The starting design is a 64-residue minibinder modelled against a transporter substrate-binding domain-containing protein from Burkholderia gladioli. Its first two strands pair with the target through backbone hydrogen bonds.

Target: DVALTSVVVTPERAKTLDFTMPVADATQYYVVRNGETRIKSVADLAGKVVQYASFPEAYQDLSNGRLDYVINGVVNLTSLVHEHPDRFRMGTAVGAPTYAAWAVAKGNTTLLRYLNSLLARTRADGSLYALQRKWLGTTFESMPLSALSGN

Starting binder: SPDLRAAVNTDPFDLDLPDPDREIFMDVEVDDDGRLVLVVYYDEDKPGENSTRYYIETFTKIEQ

Modelled complex:
Amino acid sequence: DVALTSVVVTPERAKTLDFTMPVADATQYYVVRNGETRIKSVADLAGKVVQYASFPEAYQDLSNGRLDYVINGVVNLTSLVHEHPDRFRMGTAVGAPTYAAWAVAKGNTTLLRYLNSLLARTRADGSLYALQRKWLGTTFESMPLSALSGN
Amino acid sequence: SPDLRAAVNTDPFDLDLPDPDREIFMDVEVDDDGRLVLVVYYDEDKPGENSTRYYIETFTKIEQ
Repeated sequence: DVALTSVVVTPERAKTLDFTMPVADATQYYVVRNGETRIKSVADLAGKVVQYASFPEAYQDLSNGRLDYVINGVVNLTSLVHEHPDRFRMGTAVGAPTYAAWAVAKGNTTLLRYLNSLLARTRADGSLYALQRKWLGTTFESMPLSALSGN
Repeated sequence: SPDLRAAVNTDPFDLDLPDPDREIFMDVEVDDDGRLVLVVYYDEDKPGENSTRYYIETFTKIEQ
């Protein structure tokens, strides 16, 4: 029951990989407690990085005051704020819009075209949303259909 | 401020974080061209030394 794992598209990764059309929004945001007043923009993000085994543990510490902010992808943070709007609010994006896509070895244009055709069909008929929910816990209904720099 | 504490998804920056016992610090700077730069460093008192820098916009490491 292994599923395809999407990769966040970056210029560095595009040096050795080709990417399909986007399968998910991966733009990073910051999130704070509702009462936070010291963090007003990305420029205020500083301090000690605490490492956690999982982000749910980090969110517990954000809620109880042991952390002051969390930077994570829009999917995870919108779910968090939706589930706990009385505790947390999202800040702004940390960087430019960013996407996750399936990756293939650079130059494998036959596989890339096959996967893009598959993604286009499954996005149009809604089955991509079902796969995303099953394996990622959310869907990305408002993604652009193009603009991957690695292609 | 430097006394803040955070958890960060570092995947887009391709950071190889040191072992979990090493303290890790970050800051955001603005370079001469007005671009936001993430600064990752390992000595609270010396943010400019032994740091790794990234342009936040593109997740690209700034080579020295």

The binder stretch from Leu4 to Asn9 runs along target residues 48–50 and 68–72, while its second strand lies beside target residues 43–49. All structures and effects here are computed, not measured. Each variant carries one binder substitution and is compared with the parent, the best design up to that point.

E57D shortens a loop glutamate that grazes the target's Gly95 and Ala96. Predicted binding is essentially unchanged, so the parent stays. The aspartate still brushes Ala96, and such a marginal contact seems indifferent to which acid makes it.

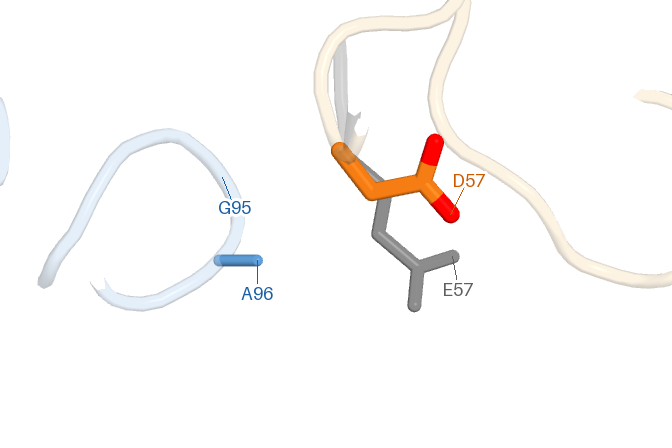
E57D beside the target's Gly95 and Ala96, with the old side chain gray, the new one orange and target residues blue. Each close-up shows one of several predicted models, with close polar atoms joined by dashes; some don't hold up in repeat predictions, and the text doesn't count them.

R5A trims a first-strand arginine that rests on the target's Val50 and Leu67, hydrogen-bonds to the Arg66 backbone and sits near the like-charged Lys48. The variant is predicted to bind far more weakly and has no reliable pose. The long side chain probably supplies packing that outweighs any repulsion.

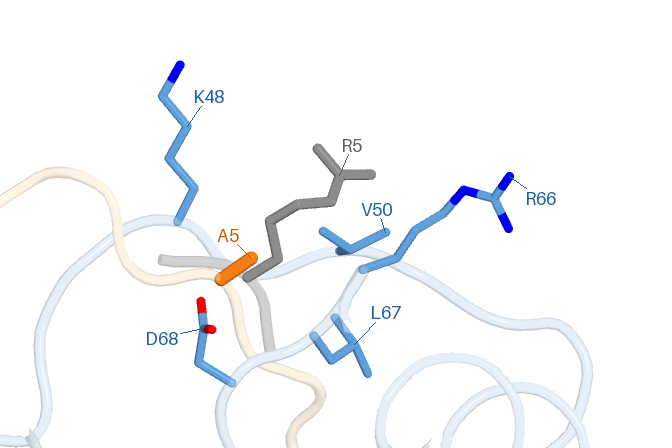
R5A with the target's Lys48, Val50, Arg66, Leu67 and Asp68.

E57W puts a large aromatic in place of the glutamate skimming target Gly95 and Ala96. This is computed to be unfavorable. The tryptophan reaches target Ile71, Val94 and Gly95 and hydrogen-bonds to the Val94 backbone. However, binder Asp11 loses its salt bridge to target Arg13, and binder Met26 leaves target Val49 and Tyr69. Accommodating the ring may cost more than it gains.

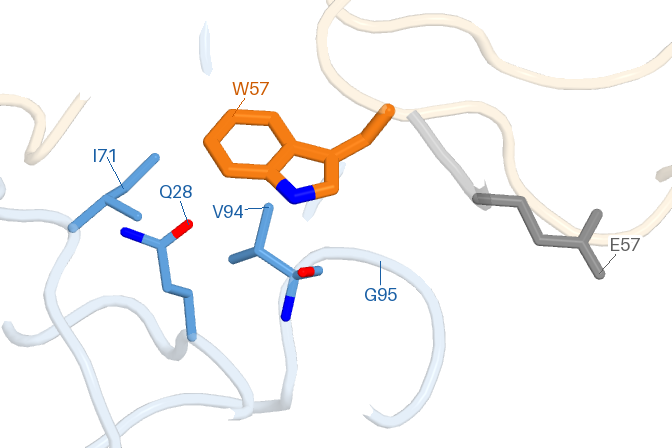
E57W with the target's Gln28, Ile71, Val94 and Gly95, the old binder overlaid on the new pose.

D16E lengthens a loop aspartate that has no consistent target contact. The variant is predicted to bind more tightly and becomes the parent. The glutamate makes no steady contact either, but neighboring Leu17 now meets target Gln51, suggesting an indirect effect on the loop's shape.

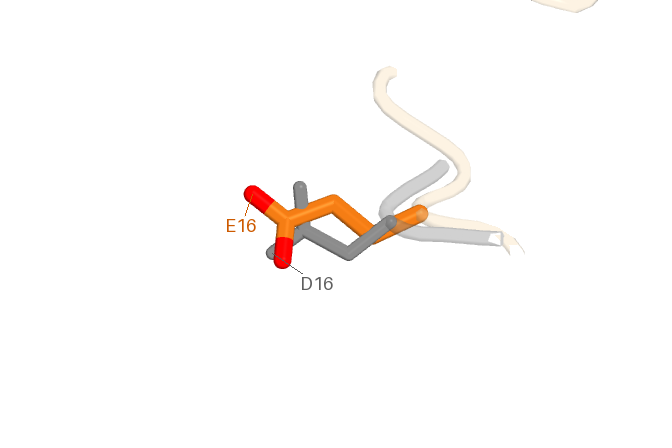
D16E, with no target residue near enough to draw.

A7L enlarges a first-strand alanine that sits against target Tyr52 and Val70 and pairs its backbone with Tyr69 and Ile71. The substitution is computed to be strongly unfavorable, leaving no trustworthy pose. Leucine is likely too big to let the backbones stay close.

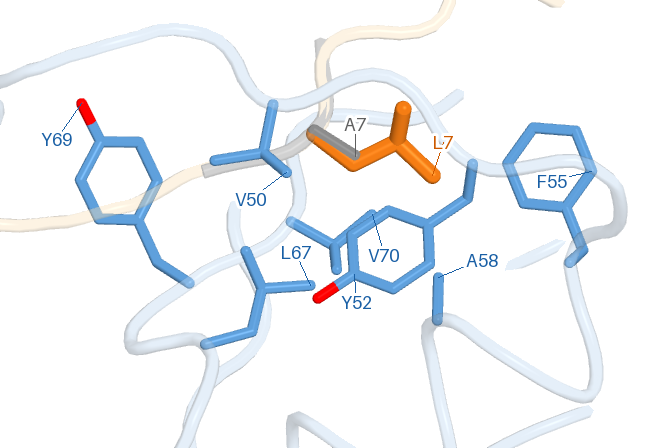
A7L among target residues including Val50, Tyr52, Phe55, Tyr69 and Val70.

E23A removes a loop glutamate that leans on target Lys48 and forms a salt bridge with it. Much weaker binding is predicted, and the complex cannot be modelled with confidence. Losing the lysine's charge partner is a plausible cause.

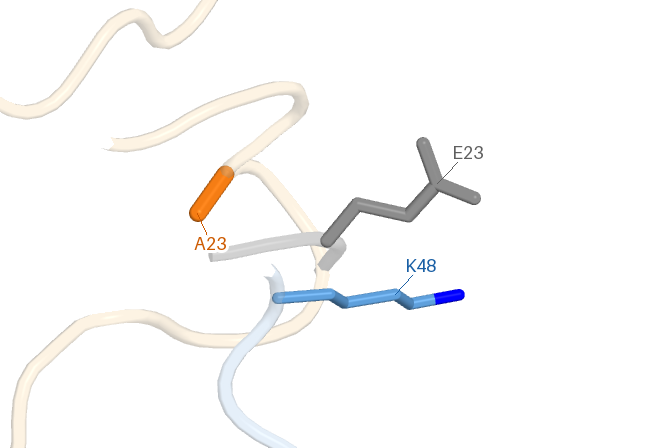
E23A and the target's Lys48, with the variant overlaid on the earlier pose.

A6W replaces an alanine that touches target Tyr69 and makes backbone hydrogen bonds to Lys48 and Val50. This variant is predicted to bind far more weakly, with no dependable placement. There is presumably no room for an indole between the paired strands.

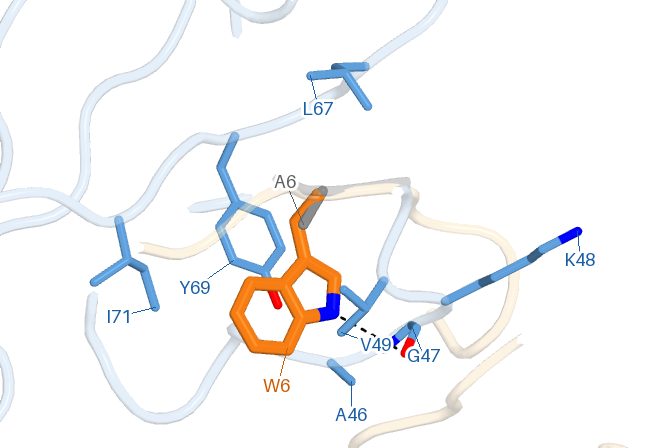
A6W amid target residues including Lys48, Val49, Tyr69 and Ile71.

V28A shrinks a second-strand valine lying against target Ala43 and Leu45. The computed effect is highly unfavorable. Alanine keeps the Ala43 contact and forms a backbone hydrogen bond with Leu45, but no longer packs against it. Binder Phe59 also moves from target Thr98 to Val94 and Gly95. The lost hydrophobic bulk may have helped seat the binder.

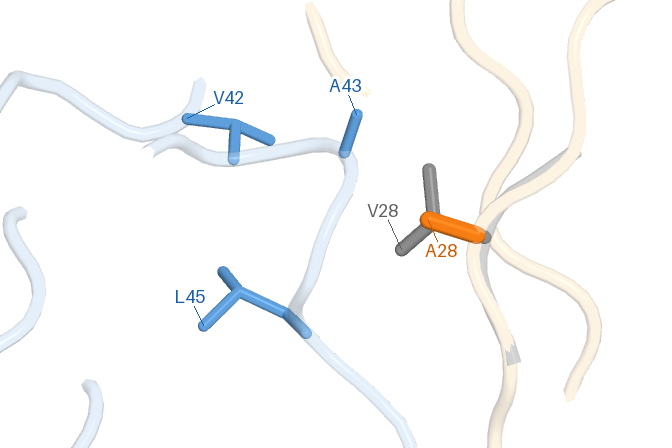
V28A with the target's Val42, Ala43 and Leu45.

T58N swaps a loop threonine that only brushes target Pro11. Tighter binding is predicted, and the substitution joins D16E in the parent. Asparagine touches Pro11 just as lightly, so the contacts do not explain the gain.

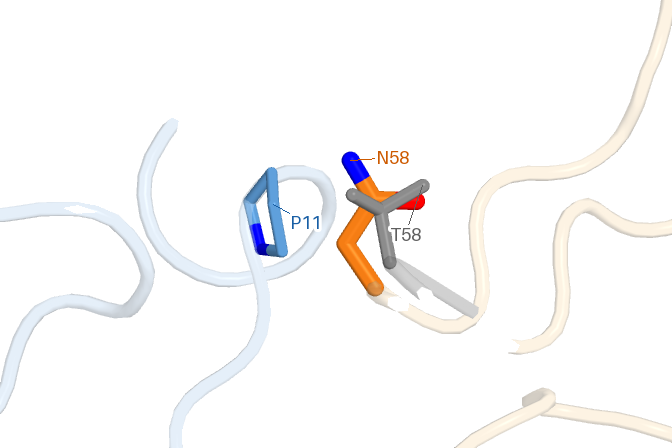
T58N near the target's Pro11.

T60D introduces a charge at a strand threonine that, in this parent, also grazes target Pro11. It is computed to be very unfavorable. The aspartate has no lasting target contact, but that small loss hardly accounts for the drop. Aspartate's poor fit to β-strands may contribute.

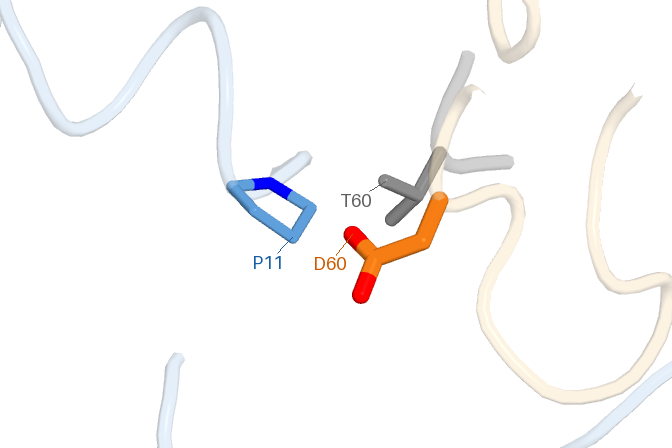
T60D near the target's Pro11.

D19E extends a loop aspartate in glancing contact with target Gln51. Predicted binding stays about level, and the parent is retained. Glutamate gives up the contact, which apparently matters little.

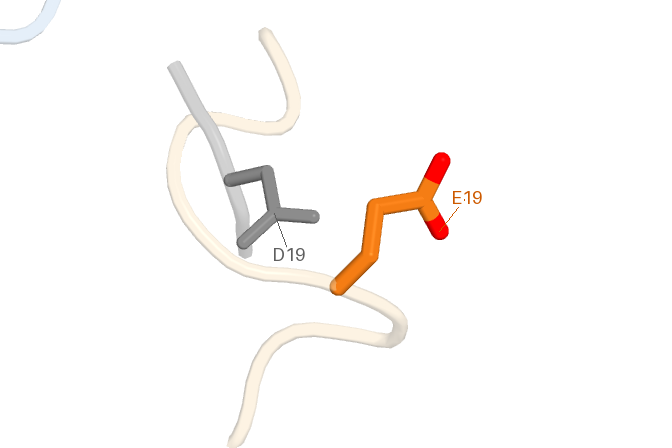
D19E with the old binder overlaid on the new pose and no target residue in drawing range.

F25I exchanges a second-strand phenylalanine resting on target Lys48 for a β-branched side chain. The variant is predicted to bind more tightly and is carried forward. Isoleucine itself has no steady target contact, but its neighbors rearrange. The backbone of binder Ile24 hydrogen-bonds to target Gln51, while binder Met26 pairs with target Val49 and packs against Gln51. Binder Arg5 also ends up clear of target Lys48, though a couple of packing contacts elsewhere disappear. The gain probably comes from the shifted strand pairing.

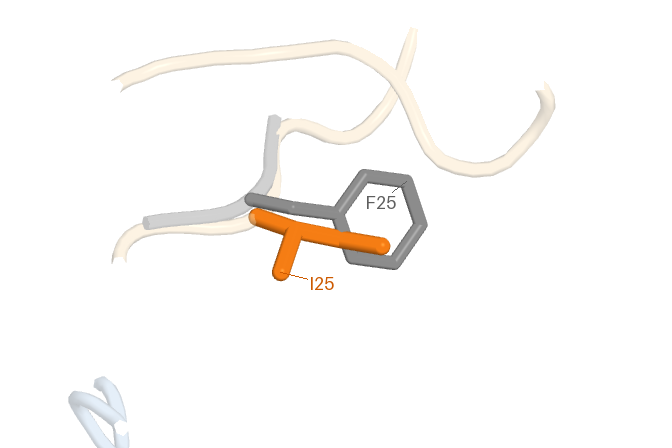
F25I with the old binder overlaid on the new pose and no target residue close enough to show.

L38H makes a third-strand leucine more polar, at a position that just reaches target Val49. Binding is predicted to be much weaker, and no convincing pose emerges. So light a contact does not explain this, although the leucine may support the binder's own fold.

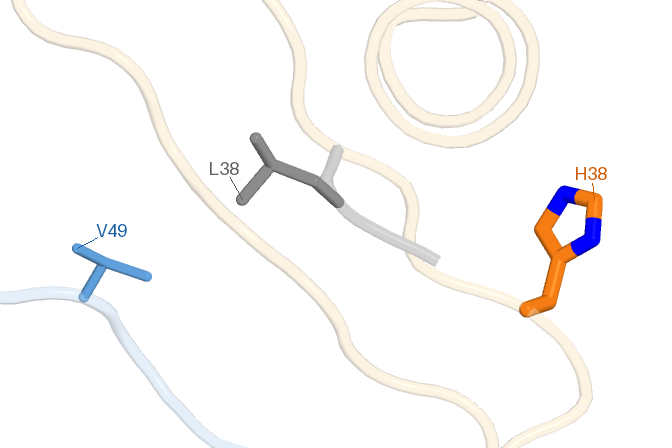
L38H and the target's Val49, with the variant overlaid on the earlier pose.

R5G removes the side chain lying across target Val50 and Leu67, where the binder backbone pairs with Asp68 and Tyr69. This is computed to be severely unfavorable, and the pose is uncertain. As with alanine, lost packing is the likely reason, perhaps compounded by glycine's flexibility.

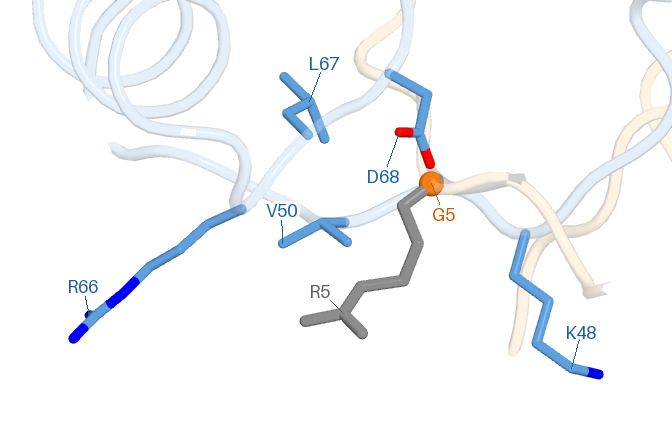
R5G with the target's Lys48, Val50, Arg66, Leu67 and Asp68.

V8I adds one carbon to a valine nestled against target Val49 and Ile71. The prediction shows no real difference, so the parent stands. Isoleucine keeps both contacts, suggesting that either branched hydrophobe fits.

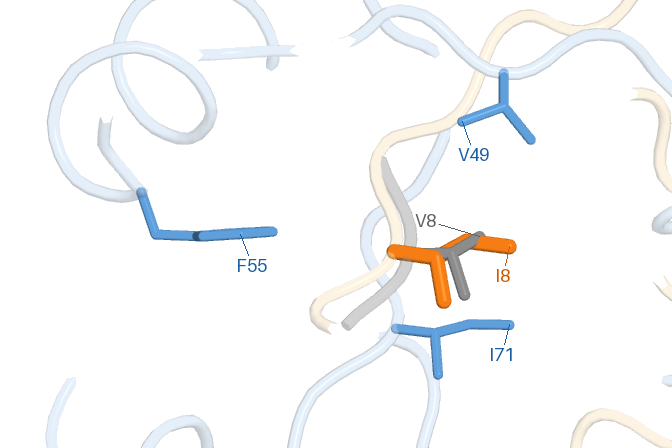
V8I with the target's Val49, Phe55 and Ile71.

L36K places a charge where a third-strand leucine meets target Val42, Leu45 and Val94. The variant is predicted to bind far more weakly. Lysine makes no steady contact, the pose shifts, and the second-strand contacts gained with F25I are lost. This nonpolar patch probably cannot accommodate a charged amine.

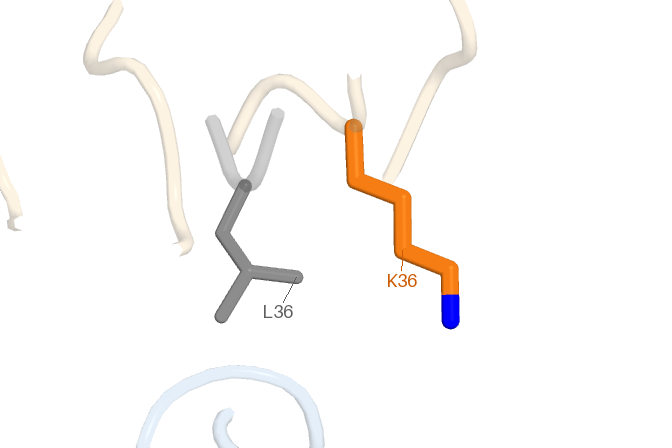
L36K with the old binder overlaid on the new pose and no target residue near enough to draw.

The best design overall combines D16E, T58N and F25I. It has a confidently modelled interface and is predicted to bind much more tightly than the start.

Final binder: SPDLRAAVNTDPFDLELPDPDREIIMDVEVDDDGRLVLVVYYDEDKPGENSTRYYIENFTKIEQ

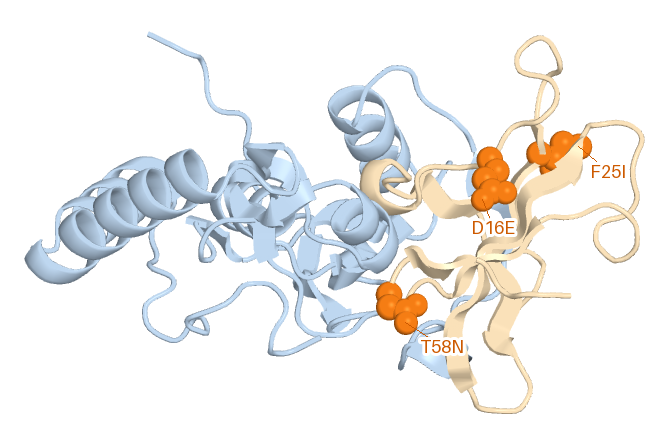
The final complex, with the target pale blue, the binder pale orange and the side chains that differ from the start as orange spheres.

For this target, the predictions favor a binder whose residues 4–9 pair closely with target residues 48–50 and 68–71, supported by a second strand along Gly47, Val49 and Gln51. They favor small side chains at binder positions 6 and 7, a long one such as arginine at 5 to cover target Val50 and Leu67, and valine or isoleucine at 8. Leu36 suits the target's hydrophobic Val42, Leu45 and Val94 patch. Binder Val28 and Glu23 also look worth keeping, though both were tested before F25I, and in the final model Val28 pairs through its backbone and Glu23 no longer shows its salt bridge. Binder Asp11 and Asp14 form salt bridges with target Arg13 but are untested.

The computed penalties argue against bulk at 6, 7 or 57, truncation at 5, 23 or 28, lysine at 36, histidine at 38 and aspartate at 60. The favored Glu16, Ile25 and Asn58 have little or no target contact themselves, so the modelled gains seem to come from positions around the interface while its central side chains stay in place.